# Nanobody variants against a halobacterial phage repressor

The target is a phage repressor protein from Halobacteria.

Target sequence: MVKRVKWLSKIDYFIFEFFDDHDIEVSPKVLAANIGYDAGYAGKRLRALSTSGLLQQNENDLYELSDLGREFLAGDLATDEVEALDPSEQ

Starting nanobody, numbered sequentially along the chain: ELQLVESGGGLVQAGGSLTVSCAASGFNLGLFAMGWSRQAPGKERELVAYIDFLGDTNYEDTVKGRFTISRDNAKNTLYLQMNSLKPEDTAMYYCARLDRLTRVITYWGQGTQVTVSG

Modelled complex:
């Protein structure tokens, strides 16, 4: 049975695929252009993912994978662990 | 290190059922489109089923209604349940990770043999 993380949006999967392919720091504008989404919406999701701890915003206001985000991409986090990172609870 | 390891192949009578499994390591299987391809002797490899990261499935016409792709994200494992097997289903079955846009196979395992007699 596929068990989806309830708080993740469709765009979040494209964001994670981007970081799997390009382990770099990016602005919301550059990320949005690369995944084909509106920059405002991408920015909202980047902030949410940073609040969850799966991404982090550095001192230059760019987004990158956190160590926890790397574990998530590697398959080292259980679905329950990712559900617990819901940014709406922070 | 990314690995895909298939298992569960074997010999089965026509009309029978078999489930093959694929254990993934080194990546989160649930984040990617995944599929099963097969190659029969003397034939080209063909993708018979895939499941995208949203859980939506697609099947090649010759297996539709008989095969079911599924995954268990907790075990990082992909499955193919094969029912009403026919001799023409005889092939090496490969687990595959697919590009989400093009469906091109980007990684695959070494395969598990399924042989349907009768």
């Amino acid at each position: 049975m596929v068990k989806r993380v309830k708080w993740l949006s469709k765009i979040d999967y494209f964001i994670f695929e981007f970081f799997d392919d390009h382990d770099i720091e990016v602005s919301p504008k550059v990320l949005a252009a690369n995944i084909g989404y509106d920059a405002g919406y991408a920015g909202k999701r980047l902030r949410a993912l940073s609040t969850s701890g799966l991404l982090q915003q550095n001192e230059n206001d760019l987004y990158e994978l956190s160590d926890l985000g790397r574990e998530f991409l590697a398959g080292d986090l259980a679905t329950d662990e990712v559900e617990a990172l819901d940014p709406s609870e922070q | 290190e990314l690995q895909l390891v298939e298992s569960g192949g074997g010999l089965v009578q026509a009309g029978g059922s078999l489930t093959v499994s694929c254990a993934a390591s080194g990546f989160n299987l649930g984040l990617f489109a995944m599929g099963w391809s097969r190659q029969a002797p003397g034939k080209e490899r063909e993708l018979v089923a895939y499941i995208d990261f949203l859980g939506d499935t697609n099947y090649e016409d010759t297996v539709k209604g008989r095969f079911t792709i599924s995954r268990d994200n907790a075990k990082n494992t992909l499955y193919l349940q094969m029912n009403s097997l026919k001799p023409e289903d005889t092939a090496m079955y490969y687990c595959a990770r697919l590009d989400r846009l093009t469906r091109v196979i980007t990684y695959w395992g070494q395969g598990t043999q399924v042989t349907v007699s009768g």

All structures, and all judgments of whether an edit raises, lowers or preserves binding, are computed rather than measured.

## The three CDR loops

Problem. D99S replaces an aspartate in the binder's CDR3. The starting sequence, which serves as the working design, has no reliable placement on the target, so its contacts are unknown. Is this variant a predicted improvement or a regression?

Solution. Neither; it is predicted to perform on par and is set aside. Removing this charge is not enough to settle the binder's position.

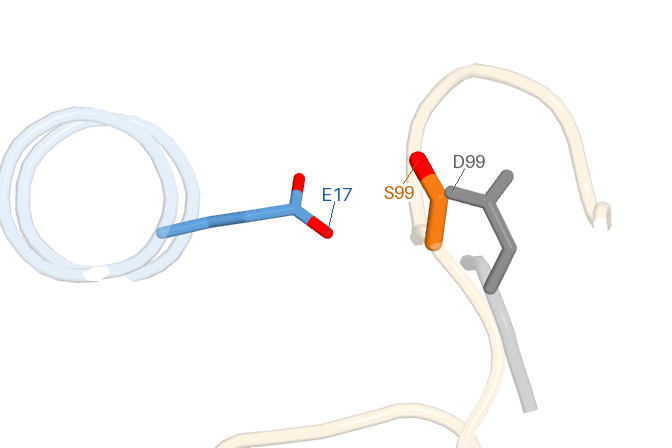
D99S is shown near target E17, with the old side chain gray, the new one orange and target residues blue. These views use one predicted model apiece and draw its polar contacts as dashes; the text counts only contacts that most of the models share.

Problem. I51V shortens a hydrophobic side chain in the binder's CDR2. Answer with up, down or flat: how does it affect modelled binding?

Solution. Flat, so I51 stays. The model seems indifferent to the lost methyl group, and placement remains uncertain.

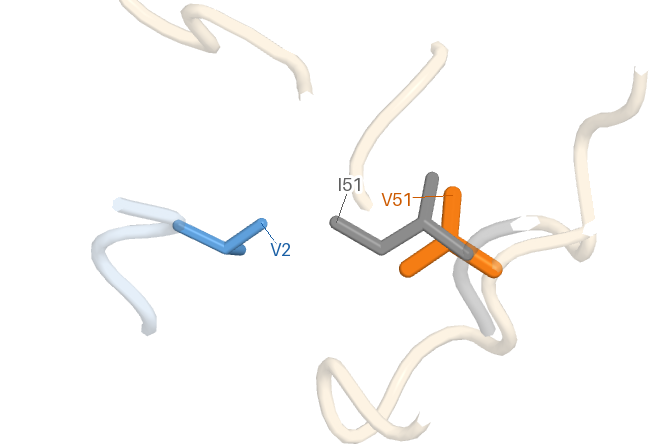
I51V is shown with target V2.

Problem. L31E puts an acid in place of a CDR1 leucine. Classify its predicted effect as affinity-enhancing, affinity-reducing or neutral.

Solution. Affinity-reducing, by prediction. No dependable contacts explain this, though a charge would be costly if the position needs to be buried.

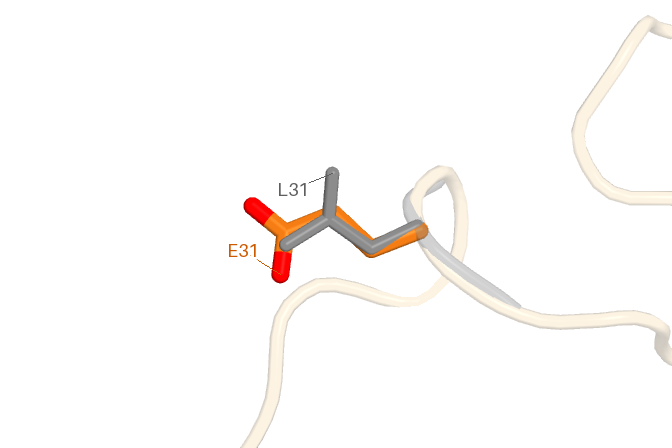
L31E is shown with the old binder laid onto the new pose and no target residue within drawing range.

Problem. R97L exchanges a CDR3 arginine for leucine. Is computed binding preserved, improved or reduced?

Solution. Computed binding is reduced. The variant has no settled position, but leucine cannot pair with an acid as arginine can, which may matter.

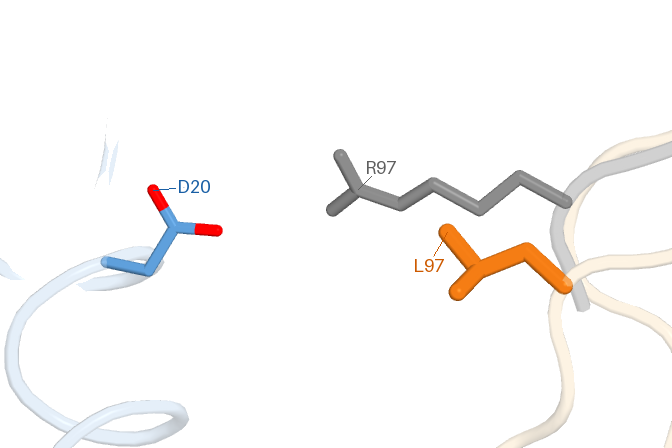
R97L is shown with target D20.

Problem. N28I replaces a CDR1 amide with a branched hydrocarbon. Up, down or flat: predicted binding after this edit?

Solution. Down, in the prediction. Placement is still unresolved, so lost side-chain hydrogen bonding is only a possible cause.

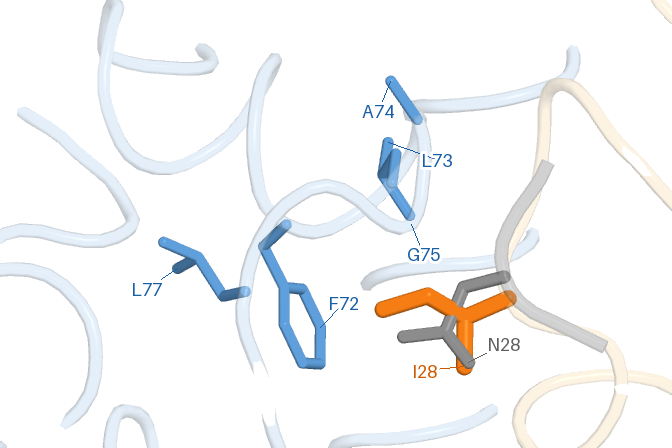
N28I is shown with target F72, L73, A74, G75 and L77.

Problem. I51F brings an aromatic ring into CDR2. Could it boost the binder's modelled affinity?

Solution. No, it is expected to reduce binding. There are no reliable contacts to consult, but since valine is tolerated here, the ring may be too bulky.

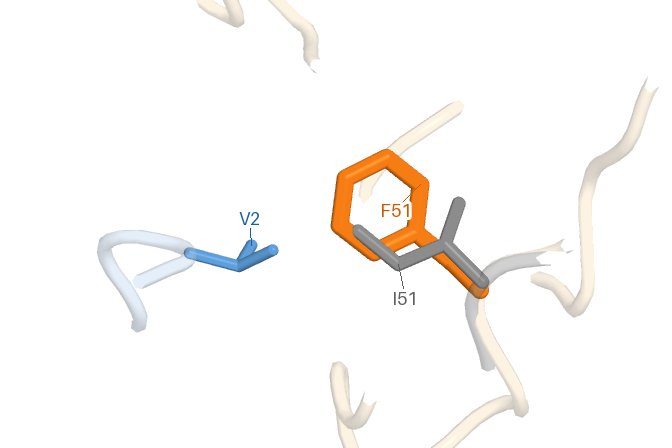
I51F is shown with target V2.

Problem. L54E makes a hydrophobic CDR2 position acidic. For predicted binding, is this an improvement or a regression?

Solution. Neither; the prediction is about level, and L54 stays. Binder E54 only grazes target R4 and K10, perhaps too loosely to profit from their positive charges.

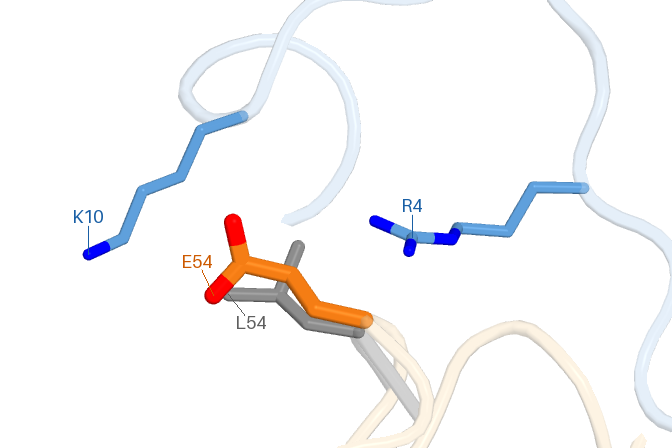
L54E is shown with target R4 and K10.

Problem. N28M replaces the CDR1 asparagine with a flexible, nonpolar side chain. Does modelled binding go up, go down or stay flat?

Solution. Modelled binding goes down, again without a clear placement. Methionine and isoleucine differ in shape, so their shared lack of a polar tip is a plausible cause. The starting sequence remains the working design.

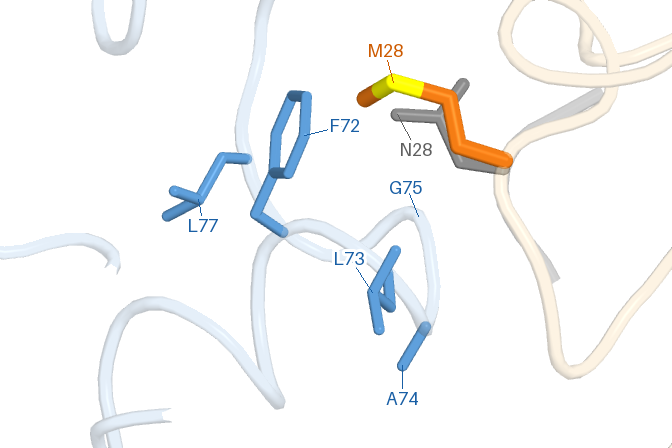
N28M is shown with target F72, L73, A74, G75 and L77.

## Around target F14 and F72

Problem. R100F swaps a CDR3 arginine, whose contacts are unknown, for phenylalanine. Is the predicted effect affinity-enhancing, affinity-reducing or neutral?

Solution. It is predicted to enhance affinity, and this variant becomes the working design. The binder now has a defined position, with its F100 lying against target F14 and E17 and hydrogen-bonding to the latter through the backbone. The gain could come from adding the ring or simply from removing the long, charged arginine.

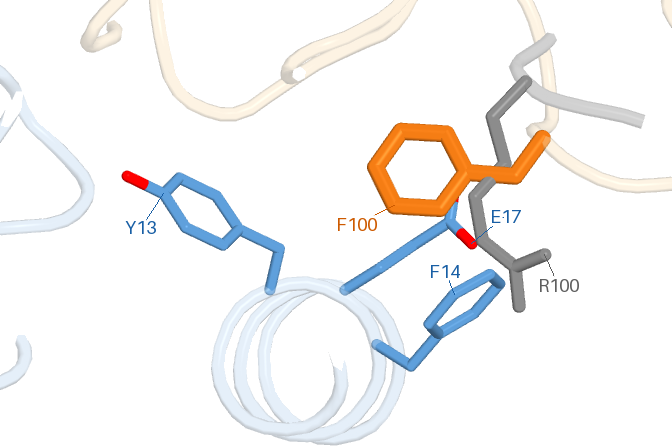
R100F is shown with target Y13, F14 and E17.

Problem. F53I+L54N changes neighbouring CDR2 residues. Binder F53 rests against target K10, Y13 and F14, and binder L54 against target R4 and K10. Is computed binding preserved, improved or reduced?

Solution. Computed binding is greatly reduced, and the binder loses its defined position. Taking a ring away from an aromatic patch is a likely cause, but the paired edits cannot be judged separately.

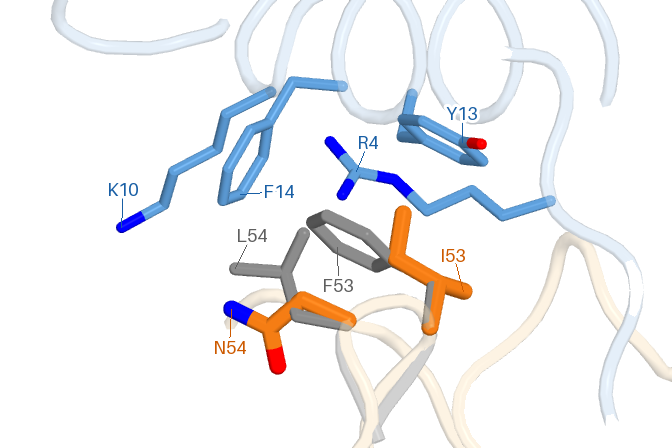
F53I+L54N is laid onto the earlier design's pose, with target R4, K10, Y13 and F14.

Problem. N28R lengthens a polar CDR1 side chain and adds a charge. Binder N28 hydrogen-bonds to the backbone of target F72, touches target G75 and shares a backbone hydrogen bond with target L73. Predicted binding: up, down or flat?

Solution. Up, by prediction, so N28R joins R100F in the working design. Binder R28 keeps the bond to target L73, lies along target F72 and G75, and hydrogen-bonds to target T79 and the backbone of target L77. Arginine probably suits this site because its stem can pack while its tip reaches polar partners, which isoleucine and methionine cannot similarly engage.

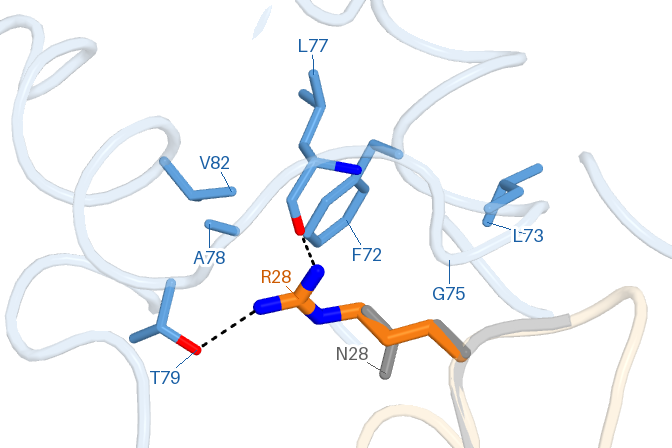
N28R is shown with target F72, L73, G75, L77 and T79.

Problem. F32K replaces a CDR1 ring that sits against target E17 and D20. Could a lysine beside these acids boost modelled affinity?

Solution. No, it is expected to reduce binding sharply, and the binder can no longer be placed reliably. The ring's broad packing surface apparently matters more than the chance to pair opposite charges.

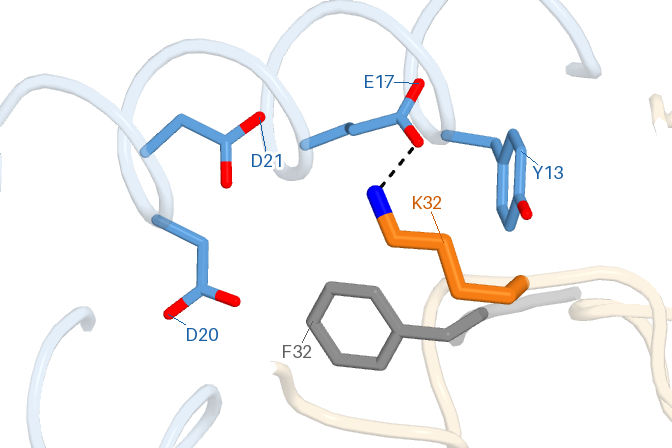
F32K is shown with target Y13, E17, D20 and D21.

Problem. F53E substitutes an acid for the CDR2 ring that meets target K10, Y13 and F14. Is it a predicted improvement or a regression from the working design?

Solution. A large predicted regression, with no dependable placement. Any attraction to target K10 seems unable to repay the lost aromatic packing. Here the damage traces to binder position 53 alone.

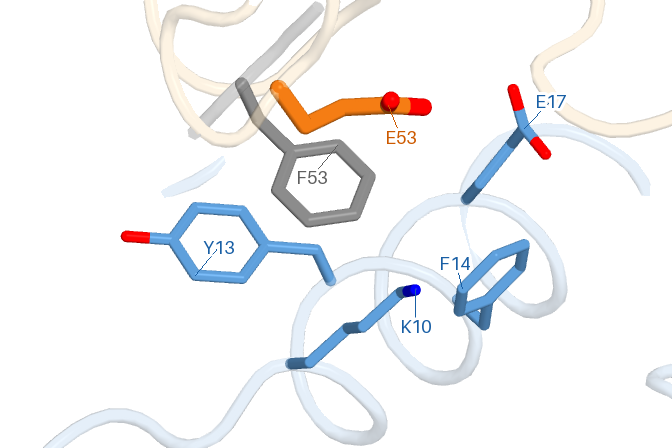
F53E is laid onto the earlier design's pose, with target K10, Y13, F14 and E17.

## Backbone contacts at target A74 and E17

Problem. F27Y adds a hydroxyl to a CDR1 residue whose only target contact is a backbone-to-backbone hydrogen bond with target A74. Answer with up, down or flat: what happens to modelled binding?

Solution. Modelled binding goes far down, and the binder's position becomes uncertain. The backbone contact does not explain this. Possibly the ring supports the loop from a pocket with no room for a hydroxyl.

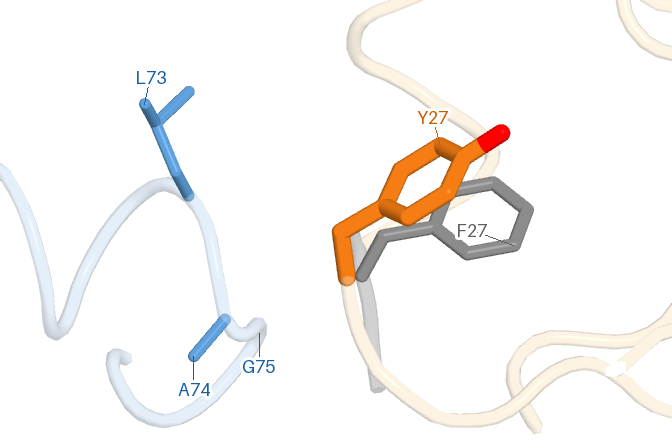
F27Y is shown with target L73, A74 and G75.

Problem. F100G removes a CDR3 side chain. Binder F100 leans on target F14, and its backbone hydrogen-bonds to target E17. Classify the predicted effect as affinity-enhancing, affinity-reducing or neutral.

Solution. Strongly affinity-enhancing in the prediction, so the working design now carries G100 alongside R28. The packing against target F14 disappears at this position, while the backbone bond to target E17 remains. With glycine ahead of phenylalanine and phenylalanine ahead of arginine, the loop may need room or backbone freedom here more than side-chain contact.

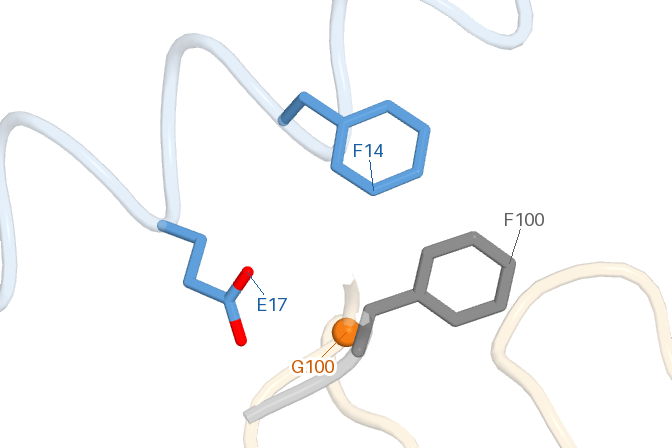
F100G is shown with target F14 and E17.

Problem. G26L+R28W adds hydrophobic bulk to CDR1. Binder G26 only brushes target L73 and A74. Binder R28 lies along target F72 and G75 and hydrogen-bonds to target L73, L77 and T79. Is computed binding preserved, improved or reduced?

Solution. Computed binding is reduced. Binder L26 makes the same faint contacts as glycine. Binder W28 adds packing with target V5 but loses the bonds to target L77 and T79. That loss may be responsible, although a cost from replacing glycine cannot be excluded.

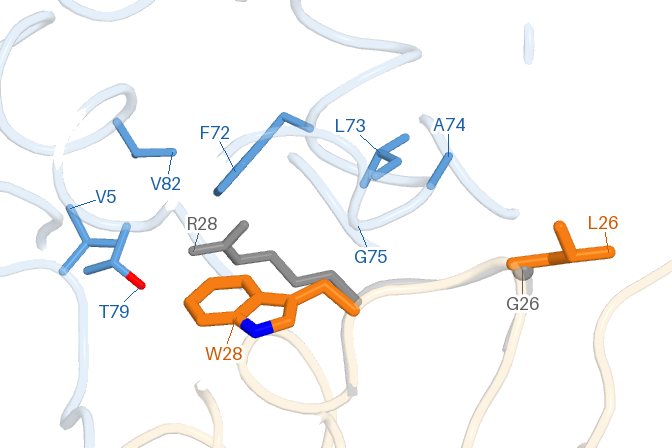
G26L+R28W is shown with target V5, F72, L73, A74, G75 and T79.

Problem. F27I puts a branched side chain on the CDR1 residue whose backbone bonds to target A74. Up, down or flat for predicted binding?

Solution. Down, in the prediction. The backbone bond survives, and binder R97 even gains a salt bridge with target D21, so the contacts do not account for the drop. Together with F27Y, this suggests that phenylalanine's particular shape helps organize the loop.

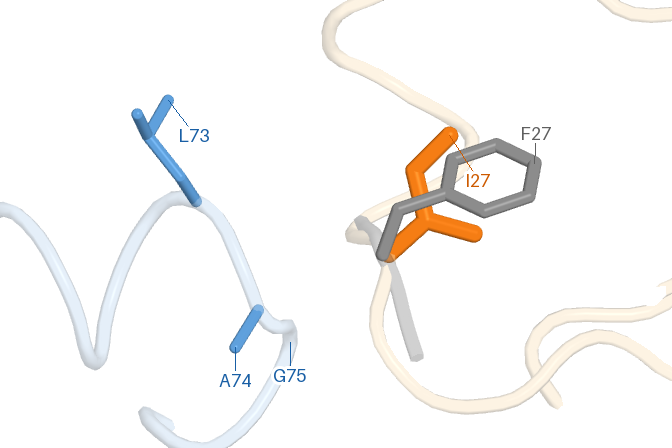
F27I is shown with target L73, A74 and G75.

Problem. F27Y+L101Y places tyrosines in CDR1 and CDR3. Binder F27 shares a backbone bond with target A74, and binder L101 sits against target F14. Could the pair boost modelled affinity?

Solution. No, binding is expected to fall steeply, and no reliable placement remains. F27Y alone already causes a large predicted loss, so this says little about L101Y beyond its failure to compensate.

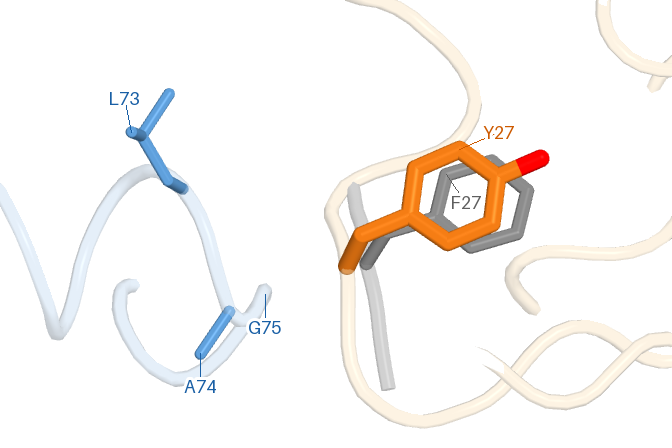
The F27Y edit of this pair is shown with target L73, A74 and G75.

Problem. A33I+D99S edits CDR1 and CDR3. Binder A33 has no consistent target contact, while binder D99 holds a negative charge close to the acidic target residues E17 and D21. Is this a predicted improvement or a regression?

Solution. A predicted improvement, and both edits enter the working design. Binder S99 hydrogen-bonds to target E17, while binder I33 still makes no lasting contact. Trading repulsion for a hydrogen bond is a plausible reason, but I33 could also help by bracing the loops. D99S alone is neutral in the starting sequence, so neither edit can be given the credit.

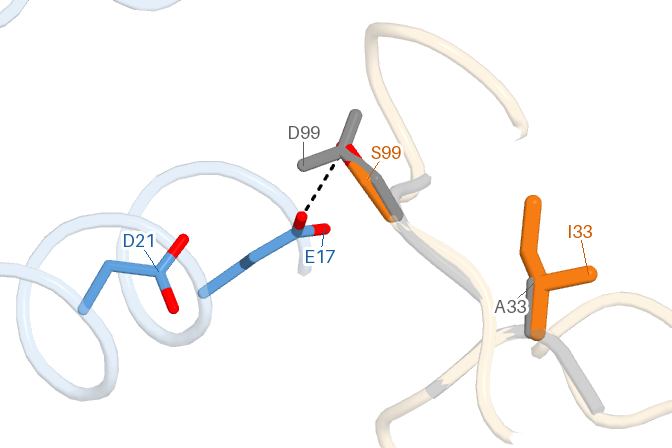
A33I+D99S is shown with target E17 and D21.

## The whole interface

The best design carries N28R+A33I+D99S+R100G. It is predicted to bind far better than the starting nanobody, through a confidently modelled interface.

Final sequence: ELQLVESGGGLVQAGGSLTVSCAASGFRLGLFIMGWSRQAPGKERELVAYIDFLGDTNYEDTVKGRFTISRDNAKNTLYLQMNSLKPEDTAMYYCARLSGLTRVITYWGQGTQVTVSG

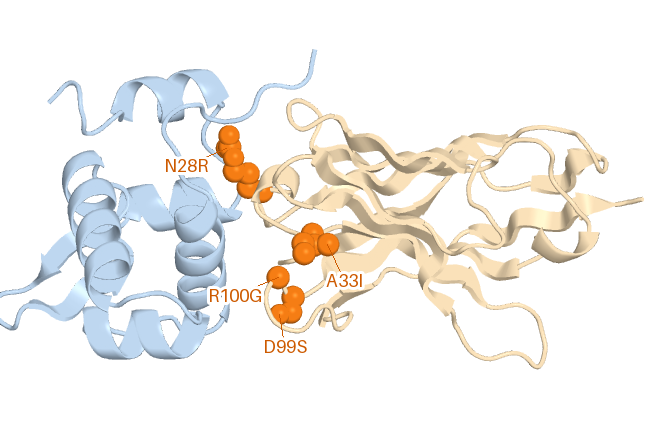
The final complex is shown with the target pale blue, the binder pale orange and the side chains that differ from the start as orange spheres.

The predictions favor a binder that covers the target's exposed aromatic residues with hydrophobic side chains. Binder F53 meets target Y13 and F14, binder L31 spans target Y13, F72 and L73, and binder L101 contacts target F14 and I35. Binder L54, against target K10, may be less demanding, since glutamate is tolerated there in the starting sequence.

Along the acidic stretch of the target helix, they favor a mixture of packing and polar contacts. Binder F32 supplies a ring against target E17 and D20, and binder R97 forms a salt bridge with target D20. Binder S99 and the backbone of binder G100 both hydrogen-bond to target E17, suggesting that small, uncharged residues suit this part of CDR3.

Near target F72 to T79, they favor phenylalanine at binder position 27 and arginine at 28. Both make backbone hydrogen bonds, and the arginine adds packing and a far-reaching polar tip.

On the binder, the predictions argue against an acid at 31 or 53, lysine at 32, nonpolar replacements at 28 or 97, tyrosine or isoleucine at 27, and large side chains at 100 or a ring at 51. A nearby opposite charge on the target is not sufficient reason to give up a well-packed aromatic residue.